Minibinder designs against a bacterial SprT-like family protein

Target, a SprT-like family protein: MTKWERVIGVEVAGMYVRRMKTRWGSCNSNAKTIRLNTDLAKKPPECLEYIMVHEMVHILEPTHNERFQNWMHQFMPDWPHRRQLLNRLPVRHEDWEY

Starting binder: MSEARRRLEREIRELIERLRAAARDGSPAGRREFRRLVRELHRLMRRSDSDELAAEFYRIVIAAL

Predicted structure:
């Protein structure tokens, strides 16, 4: 069980790394599985951690509402900075919801 | 596969093996080495288009998080 599984209080049934065309990651909250985009390897390591935590929190709250934001602030207070890093060149996916 | 690409991928694989070893070390020196290797691999991954090597790198990093 990873540190983040303990901190967030979720158990992830599977975590997969694969090339993705439309997003940095995804969560199947019923299966409790997470996918992470291989393009994250081209970003600062803080971005991988941010996306992983973001998708784990979707196990608790599937939508991007105030509740989701409150948990992100609780678990990773510097998440806005990491989101900014993620959106910088040379590998930027501006059209994705993050 | 071009010669430049093969050299890059060889270097990445070598650093991944060192990263695995640093992850197992657990000492303060091992943790410093782990962080240094992650930064170096990040730089090299920006030049690579290998999904396989990226996935290997990630599985080690994710396990450490």
């Amino acid at each position: 069980m990873t540190k983040w599984e303990r901190v967030i209080g979720v158990e992830v049934a599977g975590m997969y790394v694969r090339r993705m065309k439309t997003r940095w990651g995804s969560c199947n909250s019923n299966a409790k599985t997470i996918r992470l985009n291989t393009d994250l390897a081209k970003k600062p390591p803080e971005c991988l951690e941010y996306i992983m935590v973001h998708e784990m929190v979707h196990i608790l709250e599937p939508t991007h509402n105030e509740r989701f934001q409150n948990w992100m602030h609780q678990f990773m207070p510097d998440w806005p900075h990491r989101r900014q890093l993620l959106n910088r060149l040379p590998v930027r996916h501006e059209d994705w919801e993050y | 596969m071009s010669e430049a690409r093969r050299r890059l991928e060889r270097e990445i694989r070598e650093l991944i093996e060192r990263l695995r070893a640093a992850a197992r070390d657990g000492s303060p020196a091992g943790r410093r080495e782990f962080r240094r290797l992650v930064r170096e691999l990040h730089r090299l991954m920006r030049r690579s288009d290998s999904d396989e090597l990226a996935a290997e790198f990630y599985r080690i990093v994710i396990a450490a998080l």

All structures and binding outcomes here are computed, not measured.

1. Swapping in M45F and Y58F is predicted to leave the binder much stronger. In binder helix 3, Phe58 keeps the tyrosine's contacts with target Val17, Thr38, Leu40, Ala41 and Leu48 but gives up its backbone hydrogen bonds. In helix 2, Phe45 replaces methionine against target Ala41, and binder Asp49 gains a salt bridge to target Lys42. Nonpolar rings may suit these surfaces, though neither substitution is isolated. This design becomes the incumbent.

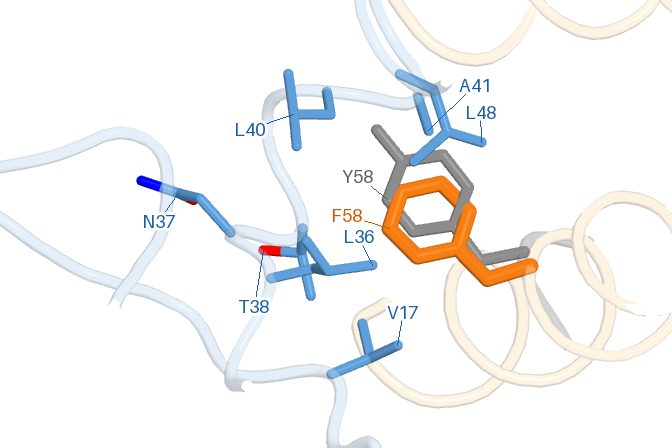
Y58F beside target Val17, Leu40, Ala41 and Leu48, with the old side chain gray, the new one orange and target residues blue. Each close-up shows one of several predicted models, with close polar atoms joined by dashes; some don't hold up in repeat predictions, and the text doesn't count them.

2. The F45V, I62H variant, set against the incumbent, is a far weaker predicted binder. It cannot be placed reliably on the target. Binder Ile62, in helix 3, had rested against target Met15 and Met52, which probably accommodate a polar histidine poorly; the smaller Val45 may also contribute.

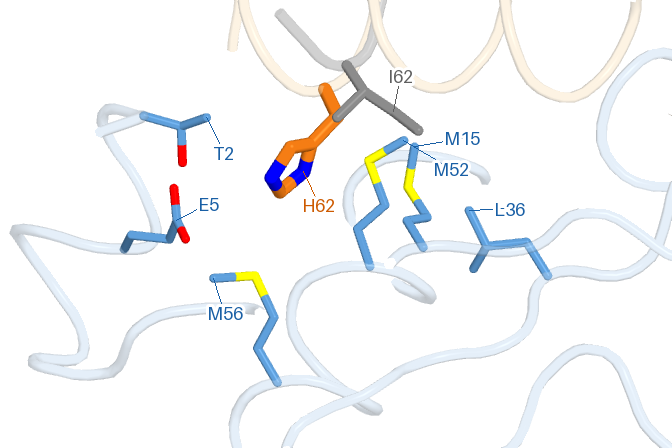
I62H near target Met15, Leu36 and Met52.

3. For the D49V, F58Y variant, the predicted strength of binding shrinks sharply. In the binder's loop, Val49 loses the aspartate's salt bridges to target Arg19 and Lys42. Binder Tyr58 regains hydrogen bonds to the backbone of target Leu40 and Ala41, but both it and binder Asp51 lose hold of target Thr38. The restored bonds evidently do not offset the losses.

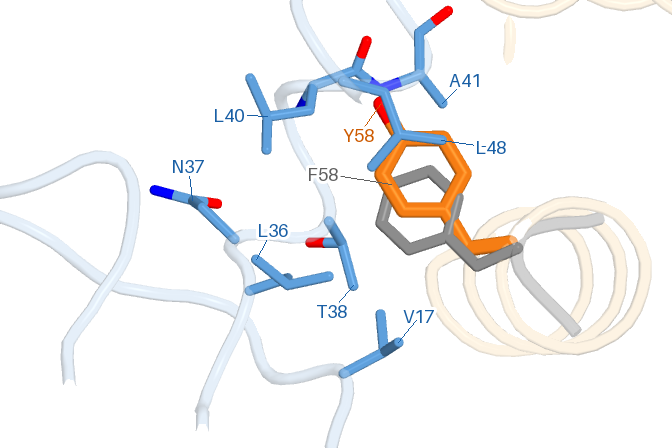
F58Y among target Val17, Thr38, Leu40 and Ala41.

4. Taken together, R39K and R46H, both in binder helix 2, appear to disfavor modelled binding. Lys39 keeps the arginine's positive charge but not its salt bridge to target Glu46. Binder His46 retains contact with target Lys42, hydrogen-bonds to its backbone and reaches target Pro90. The lost bridge is the visible cost, but this design cannot separate the two substitutions.

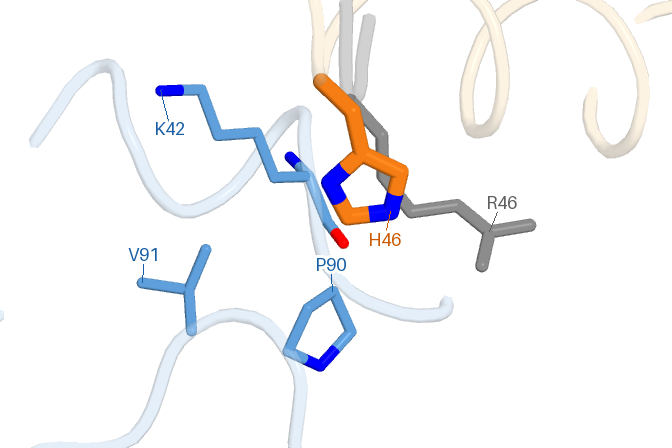
R46H beside target Lys42 and Pro90.

5. R39T with F58Y: predicted binding deteriorates versus the incumbent. Binder Thr39, short and uncharged, loses the bridge to target Glu46. Binder Tyr58 keeps the ring's contacts and hydrogen-bonds to the backbone of target Asn37, Leu40 and Ala41. Again the extra bonds bring no net gain, perhaps because burying a hydroxyl costs its interactions with water.

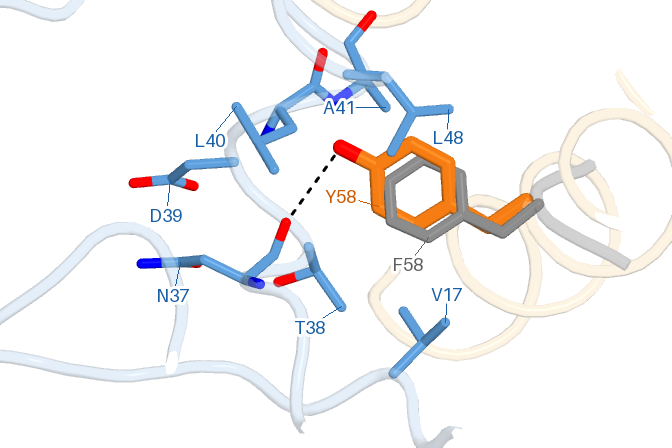
F58Y beside target Asn37, Leu40 and Ala41.

6. Mutant F57I, L65H has greatly diminished predicted binding. In binder helix 3, Ile57 no longer reaches target Ala41 as the phenylalanine did. At the binder's C-terminus, His65 exchanges the leucine's contacts with target Glu49 and Met52 for a backbone hydrogen bond to target Lys3. Either loss of packing could account for the drop.

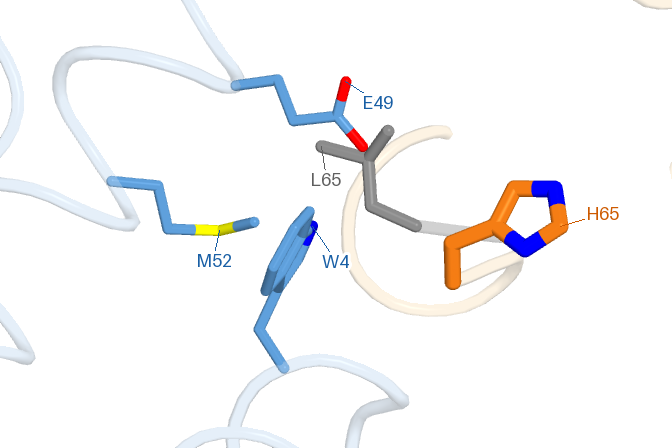
L65H near target Trp4, Glu49 and Met52.

7. Swapping in F45Q and L65M is expected to leave the binder weaker. Binder Met65 preserves the leucine's contacts and adds target Leu48. The polar binder Gln45, however, only grazes target Ala41 and Lys42, and binder Asp49 loses its bridge to that lysine. Removing the ring is the likelier cause.

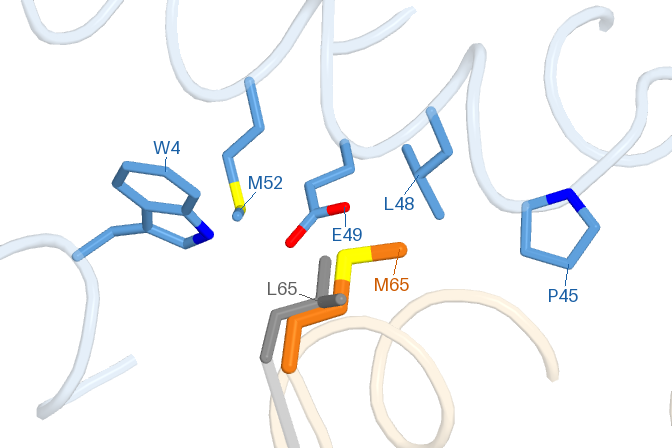
L65M beside target Leu48, Glu49 and Met52.

8. The F45L, L65A variant, set against the incumbent, is a much weaker predicted binder. Binder Leu45 still meets target Ala41, but the bridge from binder Asp49 to target Lys42 disappears again. Binder Ala65 touches target Thr2 instead of Glu49 and Met52. Both side chains stay nonpolar, suggesting that size and shape matter at one or both positions.

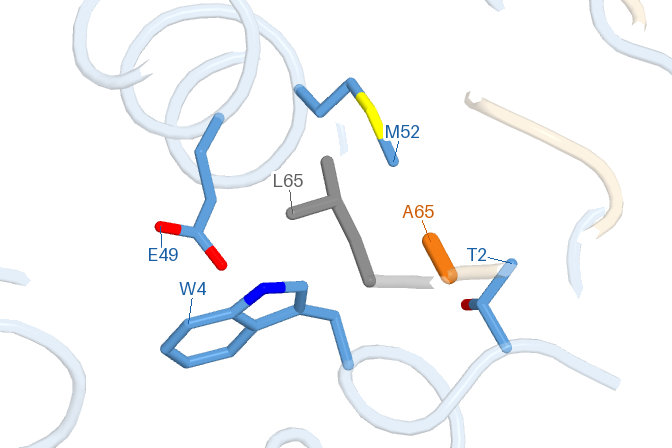
L65A near target Thr2, Glu49 and Met52.

9. For the H42M, S48E variant, the predicted strength of binding falls steeply. In binder helix 2, His42 had hydrogen-bonded to the backbone of target Lys42 and lain along Lys43 and Pro44; methionine meets only target Pro45. Binder Glu48, like the loop serine it replaces, just brushes target Lys42. A flat ring at binder position 42 may fit this stretch better than a flexible chain.

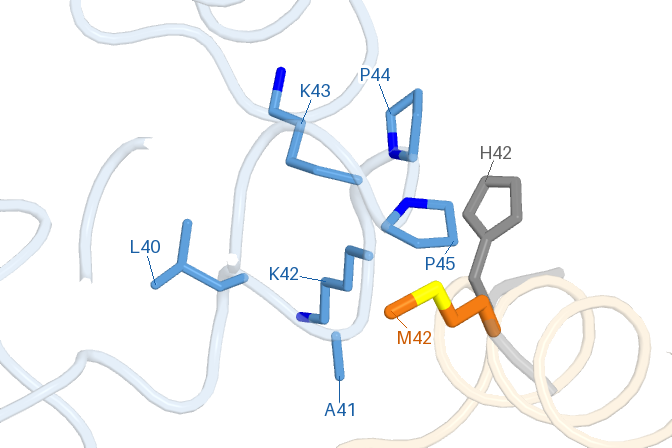
H42M beside target Lys42, Lys43, Pro44 and Pro45.

10. As a pair, F58R and L65Q appear to disfavor modelled binding strongly. No dependable bound arrangement emerges. Arginine at binder position 58 would put a charge among target Val17, Leu40 and Leu48, a plausible cause, although binder Leu65 is removed at the same time.

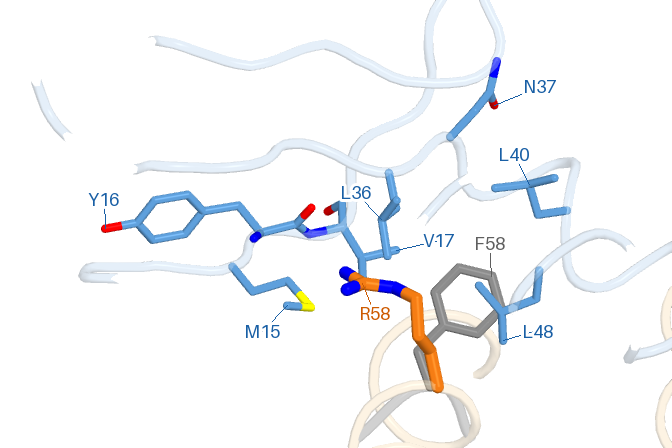
F58R, laid onto the earlier design's pose, near target Val17, Leu40 and Leu48.

11. R39K with L65Q: predicted binding holds about steady versus the incumbent, which stays in place. Binder Lys39 again lacks the bridge to target Glu46, and binder Gln65 only skims target Lys3, Trp4 and Glu49. Neither that bridge nor the leucine's packing seems essential. By inference, His46 is the likelier problem in design 4, and Arg58 in design 10.

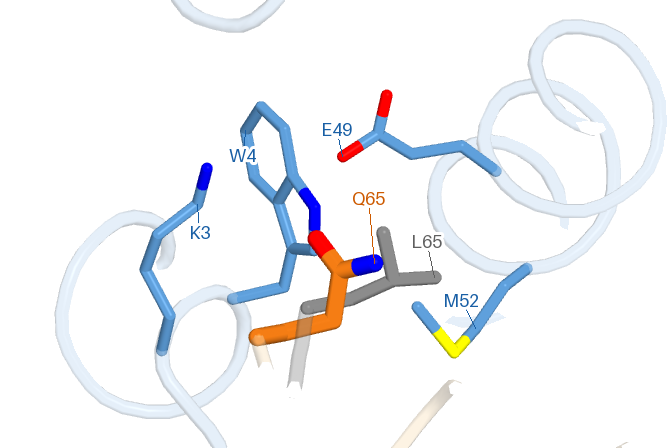
L65Q near target Lys3, Trp4, Glu49 and Met52.

12. Mutant F45M, D49F shows much diminished predicted binding. Binder Met45 keeps contact with target Ala41, but binder Phe49 cannot replace the aspartate's bridges to target Arg19 and Lys42. Binder Arg39 also loses target Glu46, and binder Asp51 its hydrogen bond to target Thr38. That bond vanishes in design 3 too, so Asp49 may help position this incumbent's loop.

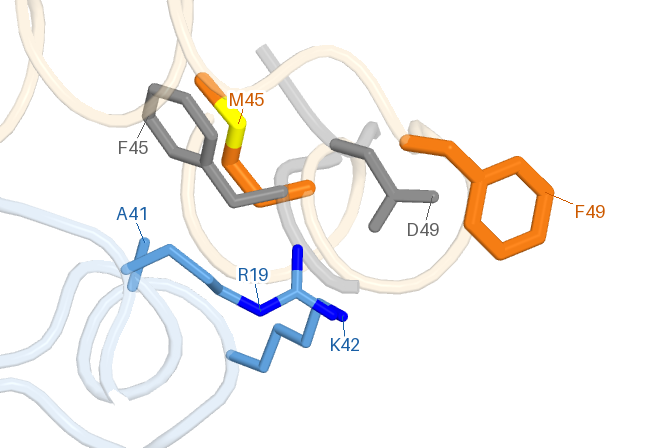
D49F and F45M near target Arg19, Ala41 and Lys42.

13. Swapping in D51H and A54D, both in binder helix 3, is predicted to leave the binder weaker. His51 forfeits the aspartate's salt bridge to target Arg19 and hydrogen bond to target Thr38. Binder Asp54 meets target Ala41 rather than Thr38, and binder Asp49 loses target Lys42. An acid at the new position apparently cannot stand in for the old one.

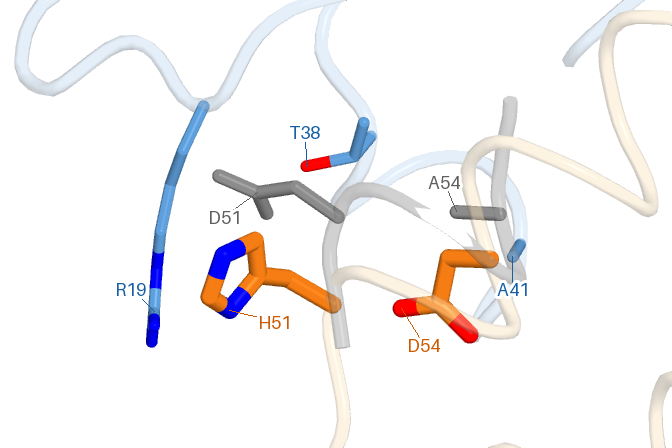
D51H and A54D near target Arg19, Thr38 and Ala41.

14. The A54S, L65R variant, set against the incumbent, is a far weaker binder in the model. Binder Ser54 still touches target Thr38. Binder Arg65 forms a salt bridge with target Glu49 but leaves Met52, while binder Asp49 loses target Lys42. Since Gln65 is tolerated, losing Met52 seems an incomplete explanation; the arginine's charge or the serine's polarity may be unwelcome.

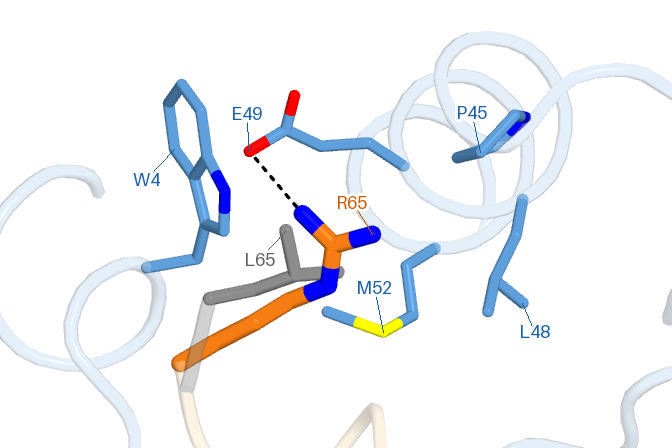
L65R beside target Glu49 and Met52.

15. For the F34A, F58L variant, the predicted strength of binding grows greatly. Binder Leu58 reaches the same target residues as the phenylalanine, and binder Ile62 and Leu65 now also meet target Leu48, although Asp49 loses its bridge to target Lys42. The smaller leucine may let helix 3 settle closer. Binder position 34, in helix 2, has no lasting target contact either way, but an indirect effect remains possible. This design becomes the incumbent.

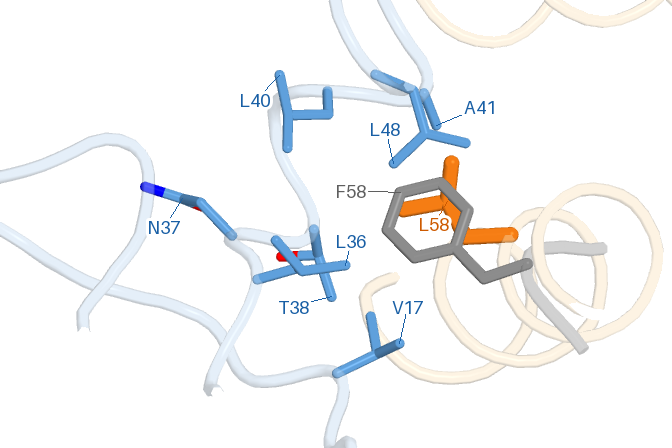
F58L among target Val17, Thr38, Leu40, Ala41 and Leu48.

16. Taken together, R46I and D49F appear to be roughly neutral for predicted binding, and the incumbent stays. Binder Ile46 meets target Lys42 and Pro90 as the arginine does, suggesting that charge is dispensable there. Binder Asp49 is already disengaged from the target in this incumbent, which may explain why phenylalanine is tolerated here, unlike in design 12.

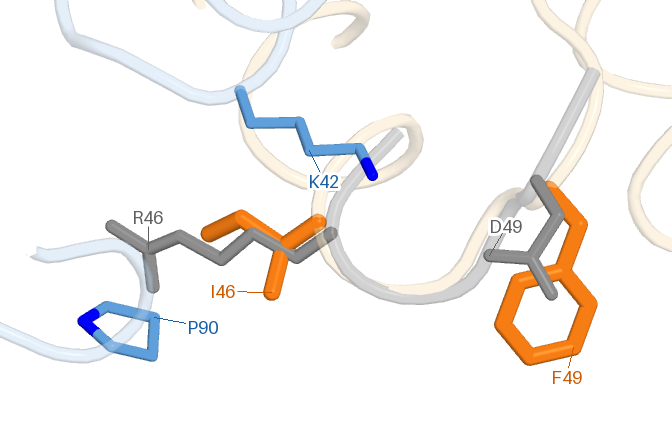
R46I and D49F, with target Lys42 and Pro90.

17. H42Y with S50N: predicted binding improves over the incumbent. Binder Tyr42 extends the histidine's contacts with target Lys43 and Pro44 to include Lys42 and Pro45. Aromatic rings often stack well on prolines, making this the likelier source of the gain, since binder loop position 50 stays away from the target before and after. Both substitutions carry forward in the new incumbent.

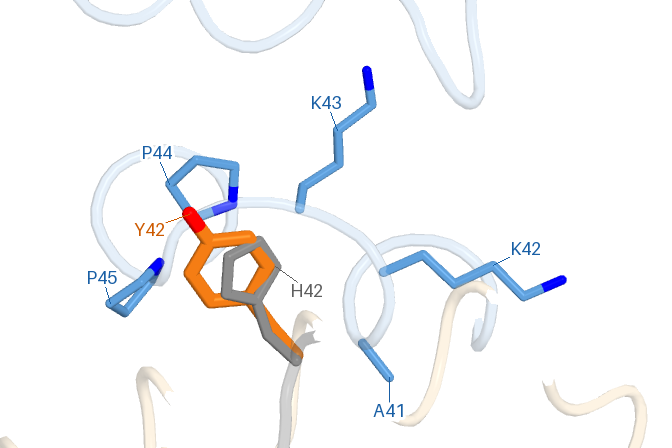
H42Y along target Lys42, Lys43, Pro44 and Pro45.

18. Mutant L41M, F45Y has sharply diminished predicted binding. In binder helix 2, Met41 loses the leucine's slight touch on target Ala41, while Tyr45 keeps the ring's contacts with target Ala41 and Lys42. Binder Tyr42 slips off target Pro45. These modest changes do not fully explain so large a drop.

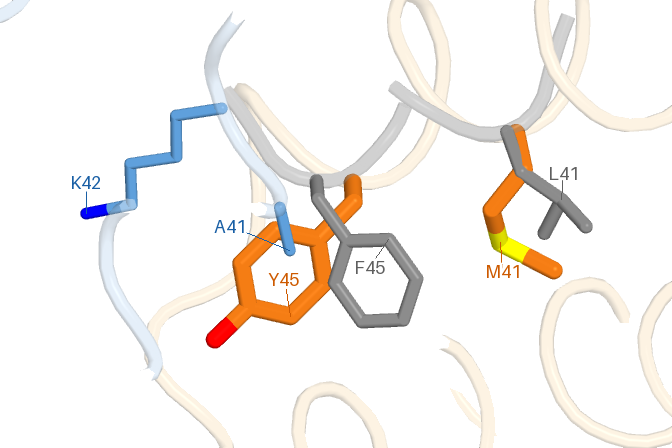
F45Y and L41M near target Ala41 and Lys42.

19. Swapping in R46Y and L65V is expected to leave the binder weaker. Binder Tyr46 keeps target Pro90 but loses Lys42. Binder Val65 keeps only target Met52, giving up Leu48, Glu49 and backbone hydrogen bonds to Lys3 and Trp4. Binder Phe45 and Ser48 gain backbone hydrogen bonds to target Lys42, but binder Val38 and Arg39 lose target Pro45 and Glu46, suggesting a less favorable seating of helix 2.

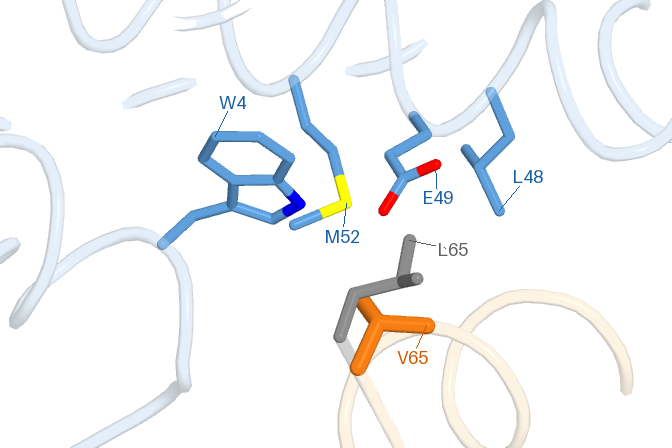
L65V near target Trp4, Leu48, Glu49 and Met52.

The best design overall is design 17, which differs from the start by F34A, H42Y, M45F, S50N and Y58L. Its interface is confidently modelled, and it is predicted to bind far better than the starting binder.

Final binder: MSEARRRLEREIRELIERLRAAARDGSPAGRREARRLVRELYRLFRRSDNDELAAEFLRIVIAAL

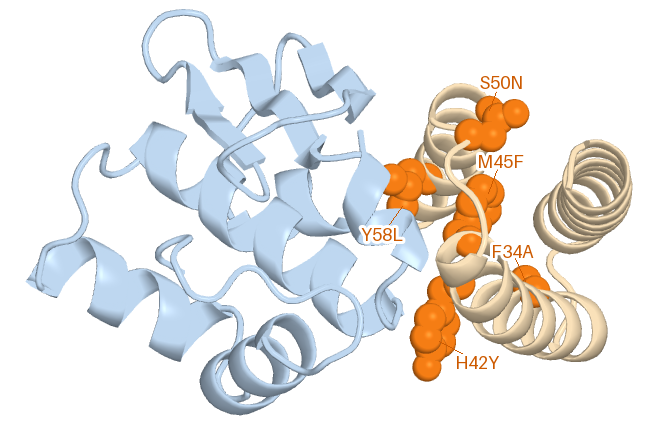
The final complex, with the target pale blue, the binder pale orange and side chains that differ from the start as orange spheres.

The predictions favor a nonpolar face on binder helix 3, centered on Leu58 against target Val17, Thr38, Leu40, Ala41 and Leu48. Binder Val61 and Ile62 extend it over target Leu48, with Ile62 also covering Met15, Leu36 and Met52. Alongside, binder Ala54 and Ala55 fit against target Thr38 and Val17, and Asp51 supplies a polar anchor beside target Arg19 and Thr38. Leucine suits binder position 65, though glutamine is tolerated in one pairing.

Aromatic rings are favored at binder Tyr42, along target Lys42 to Pro45, and at Phe45 and Phe57, against target Ala41. Binder position 46 accepts arginine or isoleucine against target Lys42 and Pro90. The salt bridge from binder Arg39 appears optional, as does Asp49 once it has left the interface.

Because every design pairs two substitutions, the cautions are inferences. The predictions argue against polar or charged side chains at binder positions 58 and 62, replacing Phe45, Phe57 or Asp51, and giving up a close nonpolar fit for an extra hydrogen bond or salt bridge.